Researcher: The target is a DUF4174 domain-containing protein from Bacteroidota, possibly just one domain of it: MTFHNGLGQNLQSHKWNSRVILLFSDEFDSEKLQLQRTEIFSDPDGLKDRKLIVYTVLRSGYSKEPFKGEWIKSNQFASLKKSKEDFEVVLIGLDGMVKFRNDSLVPIQRIFDIIDGMPMRRLELKQKN

The starting binder is a nanobody, numbered sequentially along its chain: QVQLVESGGGLVQAGGSLRLSCAASGSTSNIKVMGWYRQAPGKQRELVAVILNGELASYADSVEGRSTISSDNAKNTVYLQLSSLKPEDTAVYYCNAIQIPNRRTLVYKSYWGQGTQVTVSS

In silico complex, binder last:
């Protein structure tokens, strides 16, 4: 893992622009992390349509997905992890608030279903018609 | 049932290069993750590189800039190109494949090859 010293992302900059998935793992070589990343990126159009930005967050730093091995050395998201397990998925809504968390693997359709039930998502879908 | 067979290991001088191959056979449908791990004597096994959905490659820090993982989906084969090899790259290299037959539950099976020895002499 290579750290890149650049401007870190923060959750406030995403508020009312994007929804955020945070993938917490102690280490990059976690099997759960790689499986979860695979599941999330199985439907990139679904992510885009729902304004989803994905970060992988390790003990040592974080990276915006999809990444090519560049990591930002920062603890910006660290306080948002609440599980004592070495893995957690967190969904943050457009309002910047946590909408879902789970310390087991999550099918991406479950996250989509949660988002698709939200009032702001329903407004987005009406505006497309 | 999936079998993984690694090849391409051997003895190489520092600064040299090797290309490792891992061929998957058997019931290979729904293999979603393939990767390379290595284990040096007295150390824990560590991830070297992983490729997700045959497309998205990621690398461990220790080999970033010195390795390339790629796949040939038609042959169910994944490759690891190692360059600028150092004595600390000496290890048994293992192929890993993860099969996800049911995406609704994310039940998965993980498979490992027997490994191929890479030895880098100074």
């Amino acid at each position: 893992m290579t750290f890149h010293n650049g401007l870190g992302q923060n959750l406030q900059s995403h508020k009312w622009n994007s929804r955020v998935i945070l993938l917490f793992s102690d280490e990059f070589d976690s099997e759960k992390l790689q499986l979860q990343r695979t599941e999330i990126f199985s439907d990139p159009d679904g992510l885009k349509d729902r304004k989803l930005i994905v970060y992988t967050v390790l003990r040592s730093g974080y990276s915006k997905e999809p990444f090519k091995g560049e990591w930002i050395k920062s603890n910006q998201f660290a306080s948002l992890k609440k599980s004592k397990e070495d893995f957690e998925v967190v969904l943050i809504g457009l309002d910047g608030m946590v909408k879902f968390r789970n310390d087991s693997l999550v099918p991406i359709q479950r996250i989509f279903d949660i988002i698709d039930g939200m009032p702001m998502r329903r407004l987005e879908l009406k505006q497309k018609n | 049932q999936v079998q993984l067979v690694e090849s391409g290991g051997g003895l190489v001088q520092a600064g040299g290069s090797l290309r490792l191959s891992c061929a998957a056979s058997g019931s290979t449908s729904n293999i979603k993750v393939m990767g390379w791990y290595r284990q040096a004597p007295g150390k824990q096994r560590e991830l070297v590189a992983v490729i997700l959905n045959g497309e998205l490659a990621s690398y461990a820090d220790s080999v970033e800039g010195r390795s390339t993982i790629s796949s040939d989906n038609a042959k169910n084969t994944v490759y690891l190109q190692l360059s600028s090899l150092k004595p600390e790259d000496t290890a048994v290299y293992y192929c890993n494949a993860i099969q996800i037959p049911n995406r609704r539950t994310l039940v998965y099976k993980s498979y490992w090859g027997q490994g191929t020895q890479v030895t880098v002499s100074s």

Where does it sit?

Modeller: On a helical stretch of the target from Glu31 to Phe41, and on nearby loops carrying Phe28, Asp29, Phe67 and Leu105 to Pro107. The site mixes hydrophobic and charged side chains. All structures and binding outcomes here are computer predictions, not measurements.

Researcher: The first candidate is Ser58→Asp, in CDR2. The serine lies against the target's Phe28 and Phe67 and hydrogen-bonds to Arg37. Is the variant predicted to outperform the starting design?

Modeller: No, it is predicted to underperform badly, and it has no reliable placement on the target. Aspartate could pair with arginine, though a charge beside aromatic rings may be costly. The contacts don't settle the cause.

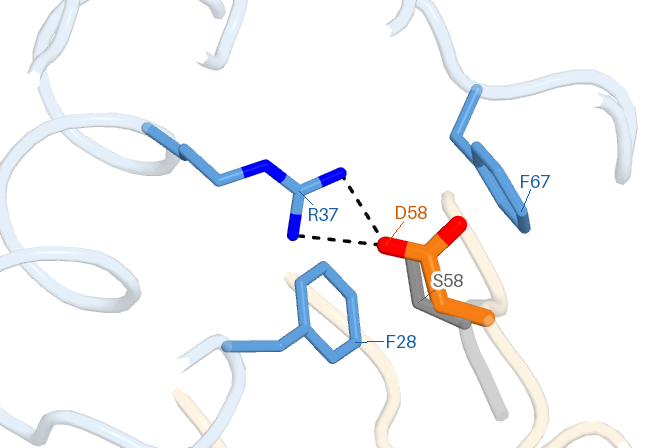
Ser58→Asp with the target's Phe28, Arg37 and Phe67; in the close-ups, the old side chain is gray, the new one orange and the target's residues blue. The close-ups each come from a single predicted structure, whose polar contacts are dashed; the text counts only contacts that most of the models share.

Researcher: The binder's Val107, in CDR3, makes no consistent target contact. Should the target be bound less tightly after Val107→Pro?

Modeller: Yes, less tightly in the prediction, and the binding position becomes uncertain. Proline restricts the backbone, so it may disturb the neighbouring Leu106 and Tyr108, which both touch the target.

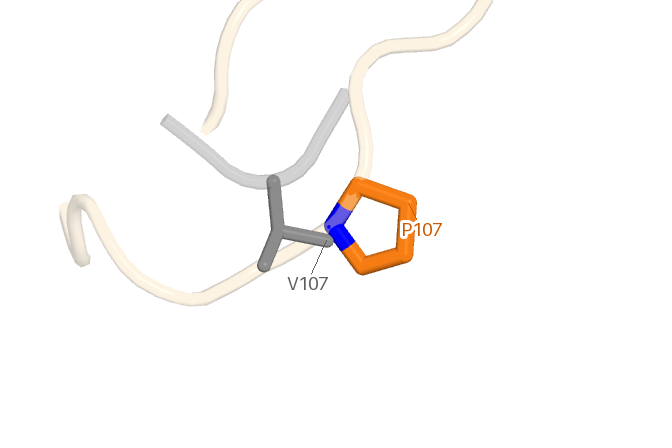
Val107→Pro, with no target residue near enough to draw.

Researcher: Back to the binder's Ser58, beside the target's Phe28, Phe67 and Arg37. Is predicted binding impaired by Ser58→Tyr?

Modeller: Yes, severely, and no dependable arrangement emerges. Aromatic neighbours might seem to suit tyrosine, but its ring is probably too large for the space.

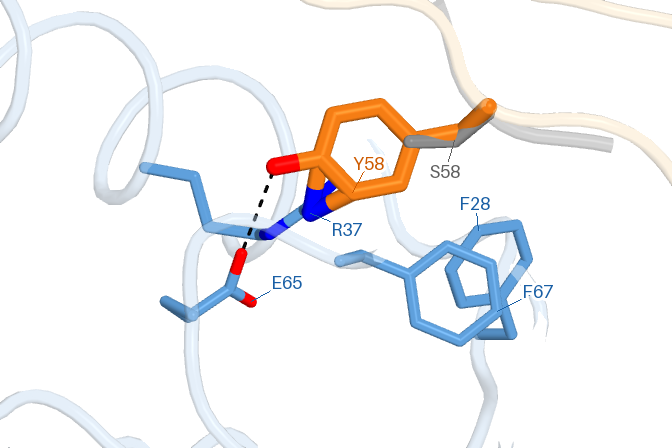
Ser58→Tyr with the target's Phe28, Arg37, Glu65 and Phe67.

Researcher: Leu52, in CDR2, rests against the target's Arg37. My claim is that Leu52→Pro gives a better predicted binder. Agree or disagree?

Modeller: Disagree; it is predicted to bind far worse, with no clear docking position. Proline removes leucine's reach and a backbone NH, and may distort CDR2. The starting design remains the running best.

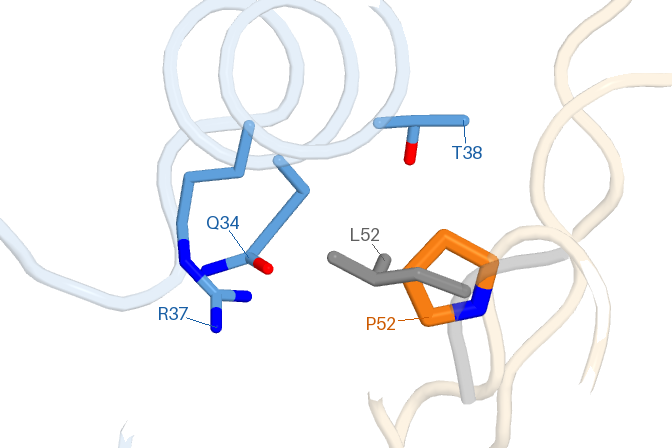
Leu52→Pro with the target's Gln34, Arg37 and Thr38.

Researcher: Asn30, in CDR1, has no lasting contact with the target. Does Asn30→Gly outperform the running best in predicted binding?

Modeller: Yes, it does, and it is carried forward. Glycine makes no steady contact either, but the binder's Lys32 now meets the target's Leu35, and Val33 shifts from Thr38 to Gln34. In CDR3, Arg103 loses a hydrogen bond to Ser42, and Leu106 loses touch with Val106. Glycine's backbone freedom may let CDR1 settle differently.

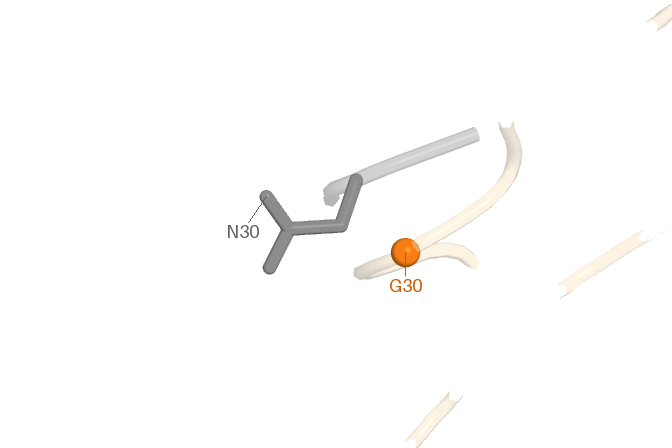
Asn30→Gly, with no target residue within drawing range.

Researcher: Arg103, in CDR3, forms a salt bridge with the target's Glu39. Is a looser hold expected after Arg103→Ile?

Modeller: Yes, much looser, and the model cannot place the variant with confidence. Isoleucine offers Glu39 neither charge nor hydrogen bonds, and its branching may not suit the loop.

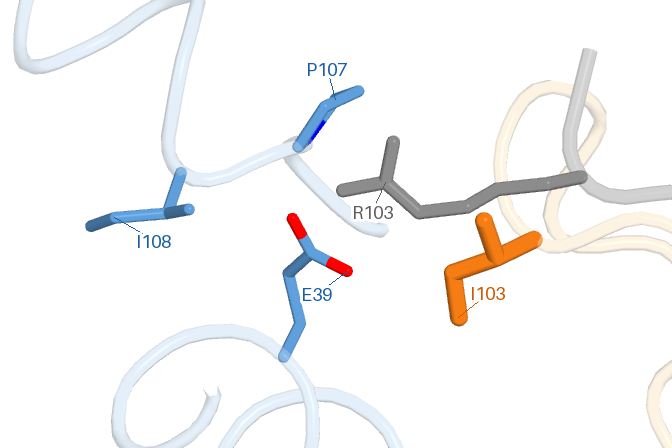
Arg103→Ile with the target's Glu39, Pro107 and Ile108.

Researcher: Ile98, in CDR3, lies against the target's Glu31 and Leu35. Does Ile98→Leu impair predicted binding?

Modeller: Not at all; the prediction improves, and this becomes the running best. Leucine touches the same two residues, while the binder's Tyr108 gains a hydrogen bond to Glu31. Moving the branch one carbon away from the backbone may give the tyrosine a better position.

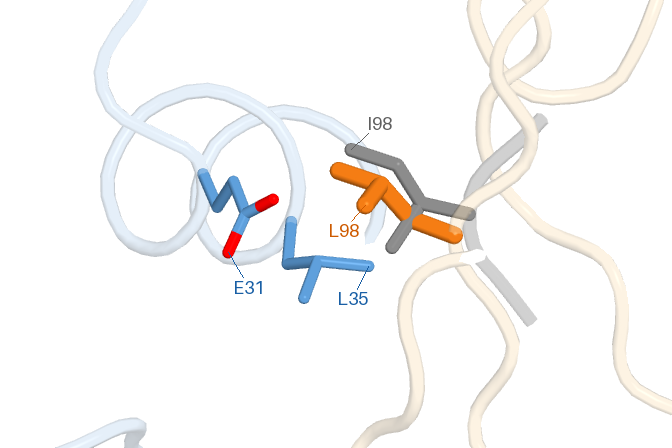
Ile98→Leu with the target's Glu31 and Leu35.

Researcher: Besides that hydrogen bond, Tyr108 packs against the target's Glu31, Lys32, Leu35 and Leu105. Suppose I claim Tyr108→Leu is the better binder in the model?

Modeller: I disagree; it is modelled as far worse. Leucine keeps only Leu35, and the binder's Asn53 loses its packing against Thr38. The position seems to need both a broad ring and a hydroxyl for Glu31, and leucine has neither.

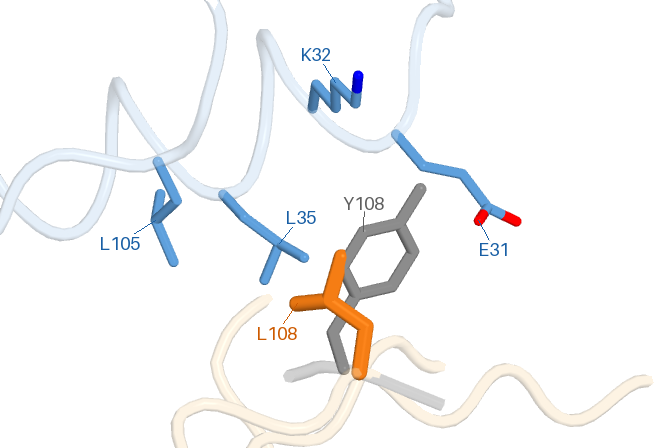
Tyr108→Leu with the target's Glu31, Lys32, Leu35 and Leu105.

Researcher: Next is Ser58→Asp/Pro101→Leu. The serine now touches the target's Phe28 and hydrogen-bonds to Arg37, while Pro101, in CDR3, has no regular contact. Is the pair predicted to outperform the running best?

Modeller: Yes, it is, and both mutations are kept. Asp58 stays against Phe28 and forms a salt bridge with Arg37, while Leu101 makes no steady contact. The binder's Leu106 gains contact with Glu39, and Tyr108 loses the target's Lys32. The charge pair is a plausible benefit, but neither mutation can be credited alone. Since Ser58→Asp fared badly in the starting design, its effect probably depends on Leu101, the earlier mutations, or both.

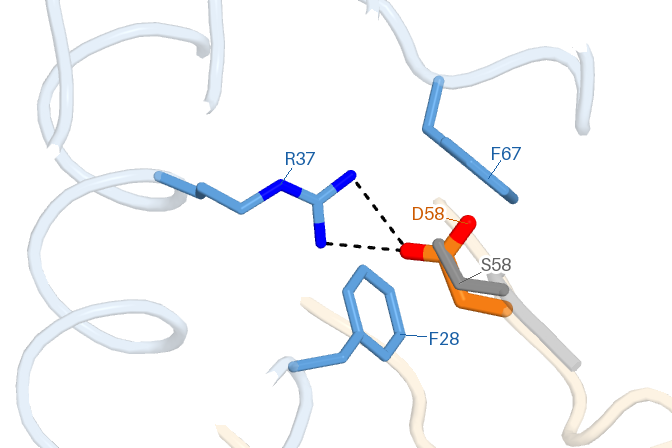
Ser58→Asp with the target's Phe28, Arg37 and Phe67.

Researcher: Arg104, in CDR3, only grazes the target's Pro107. Should the target be held less tightly after Arg104→Glu?

Modeller: No, about equally tightly in the prediction, so the running best stays. Glutamate grazes Pro107 too. The side chain probably faces mostly solvent, where reversing its charge matters little.

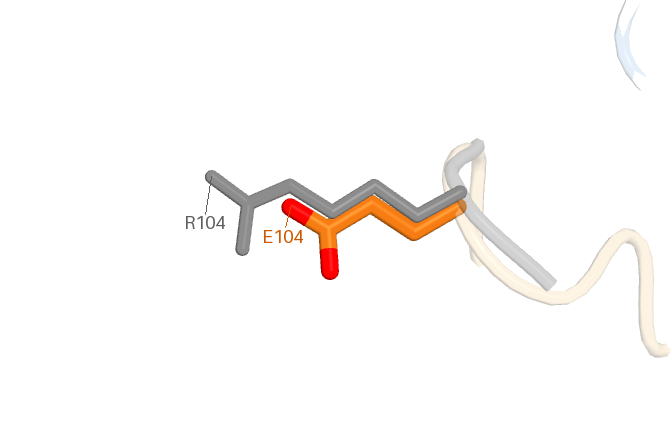
Arg104→Glu, with no target residue close enough to show.

Researcher: Take Asp58→Gly/Arg104→Ala. The aspartate touches the target's Phe28 and pairs with Arg37, and Arg104 skims Pro107. Is predicted binding impaired?

Modeller: Yes, it is. Gly58 only brushes Phe28 and Phe67, Ala104 still skims Pro107, and the binder's Leu56 picks up Pro66. Given the tolerance at 104, the lost salt bridge is the likelier cause, though the two changes aren't separated.

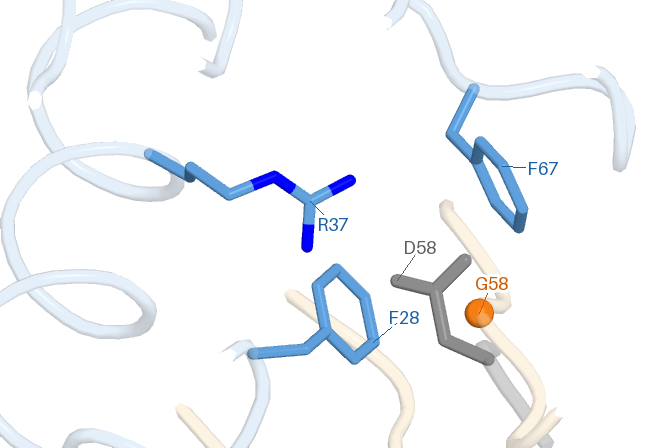
Asp58→Gly with the target's Phe28, Arg37 and Phe67.

Researcher: The binder's Tyr108 hydrogen-bonds to the target's Glu31 and packs against it, Leu35 and Leu105. I propose that Tyr108→Lys is a better predicted binder. Do you agree?

Modeller: No, the prediction is far worse. Lysine forms a salt bridge with Glu31 and keeps Leu35, but loses the packing against Glu31 and Leu105. A charge pair apparently cannot replace the ring's broad surface.

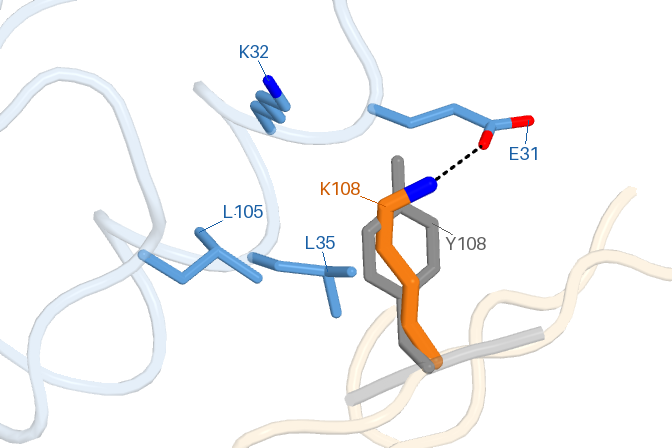
Tyr108→Lys with the target's Glu31, Lys32, Leu35 and Leu105.

Researcher: In CDR2, Val50 just reaches the target's Gln34, and Leu52 lies against Arg37 and Thr38. Is Val50→Asn/Leu52→Pro expected to beat the running best?

Modeller: No, it is expected to fall far behind, and it finds no convincing position. Proline at 52 was already damaging alone and could account for this, so the asparagine's effect is unknown.

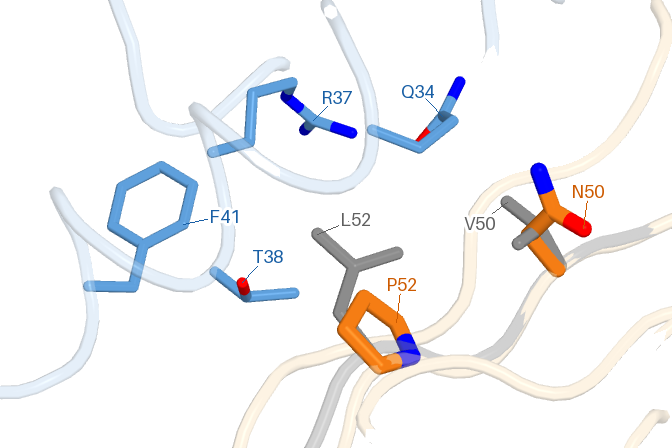
Val50→Asn/Leu52→Pro laid onto the earlier design's pose, with the target's Gln34, Arg37, Thr38 and Phe41.

Researcher: The binder's Lys32, in CDR1, now rests on the target's Thr38, and Asp58 has its contacts with Phe28 and Arg37. Is the modelled grip weaker after Lys32→Leu/Asp58→Gly?

Modeller: Yes, much weaker. Leu32 still touches Thr38, but Gly58 has no stable contact, and the binder's Asn53 loses its hydrogen bond to the Thr38 backbone. Both candidates with Gly58 lose ground, which suggests the aspartate matters, but Leu32 may share the blame.

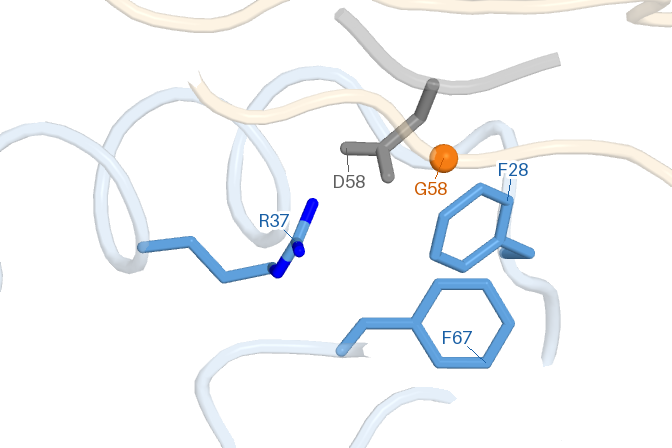
Asp58→Gly with the target's Phe28, Arg37 and Phe67.

Researcher: Ser110, in CDR3, hydrogen-bonds to the target's Glu31. Does Ser110→Tyr harm predicted binding?

Modeller: Yes, greatly, and the variant's placement is unreliable. Tyrosine also has a hydroxyl, but holds it much farther out, so it probably overshoots Glu31 and crowds the area.

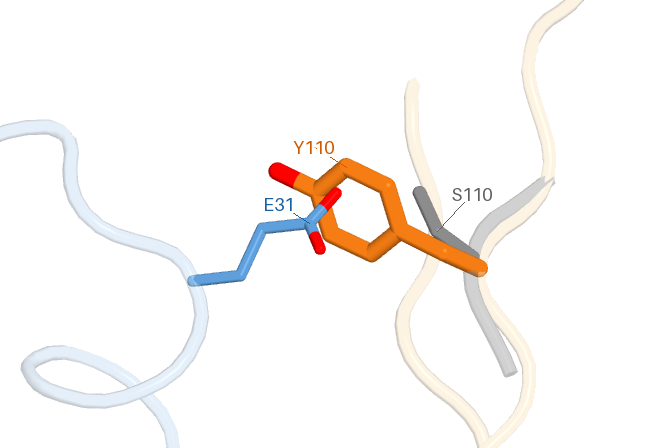
Ser110→Tyr laid onto the earlier design's pose, with the target's Glu31.

Researcher: The binder's Leu98 sits against the target's Glu31 and Leu35. Claim: Leu98→Ile gives a better predicted binder than the running best. Agree or disagree?

Modeller: Disagree; its predicted binding is far worse. Isoleucine touches the same residues, but Tyr108 loses its hydrogen bond to Glu31, and Asn53 its packing against Thr38. That hydrogen bond comes and goes with Leu98, supporting the idea that leucine helps position the tyrosine.

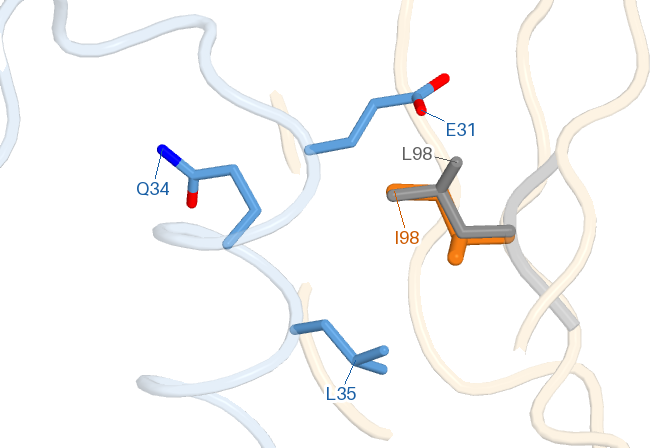
Leu98→Ile with the target's Glu31, Gln34 and Leu35.

Researcher: Which design is best overall?

Modeller: The one carrying Asn30→Gly/Ser58→Asp/Ile98→Leu/Pro101→Leu. It is predicted to bind far better than the start, with a confidently modelled interface. Its sequence is: QVQLVESGGGLVQAGGSLRLSCAASGSTSGIKVMGWYRQAPGKQRELVAVILNGELADYADSVEGRSTISSDNAKNTVYLQLSSLKPEDTAVYYCNALQILNRRTLVYKSYWGQGTQVTVSS

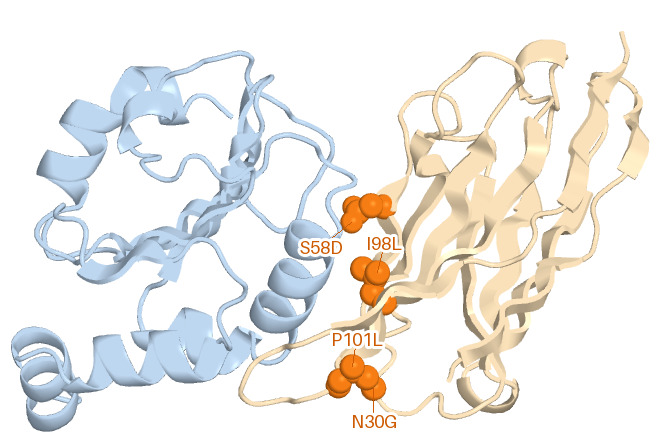
The whole final complex, with the target pale blue, the binder pale orange and the side chains that differ from the start as orange spheres.

Researcher: What does this target want from a binder?

Modeller: Around its Glu31, Leu35 and Leu105, the predictions favor leucine at binder position 98, tyrosine at 108 and a small hydrogen-bonding serine at 110. Along its Phe28, Arg37 and Thr38, they favor leucine at 52 and aspartate at 58, the latter only alongside the other retained mutations. The binder's Leu47, Asn53, Leu56, Ile100 and Leu106 also carry the interface, though no alternatives are tested there.

They also favor glycine at 30 and keeping arginine at 103, although its salt bridge to Glu39 is not among the final design's contacts. Position 104 tolerates a charge reversal. They count against proline at 52 or 107, tyrosine at 58 or 110, isoleucine at 98 or 103, leucine or lysine at 108, and probably glycine at 58.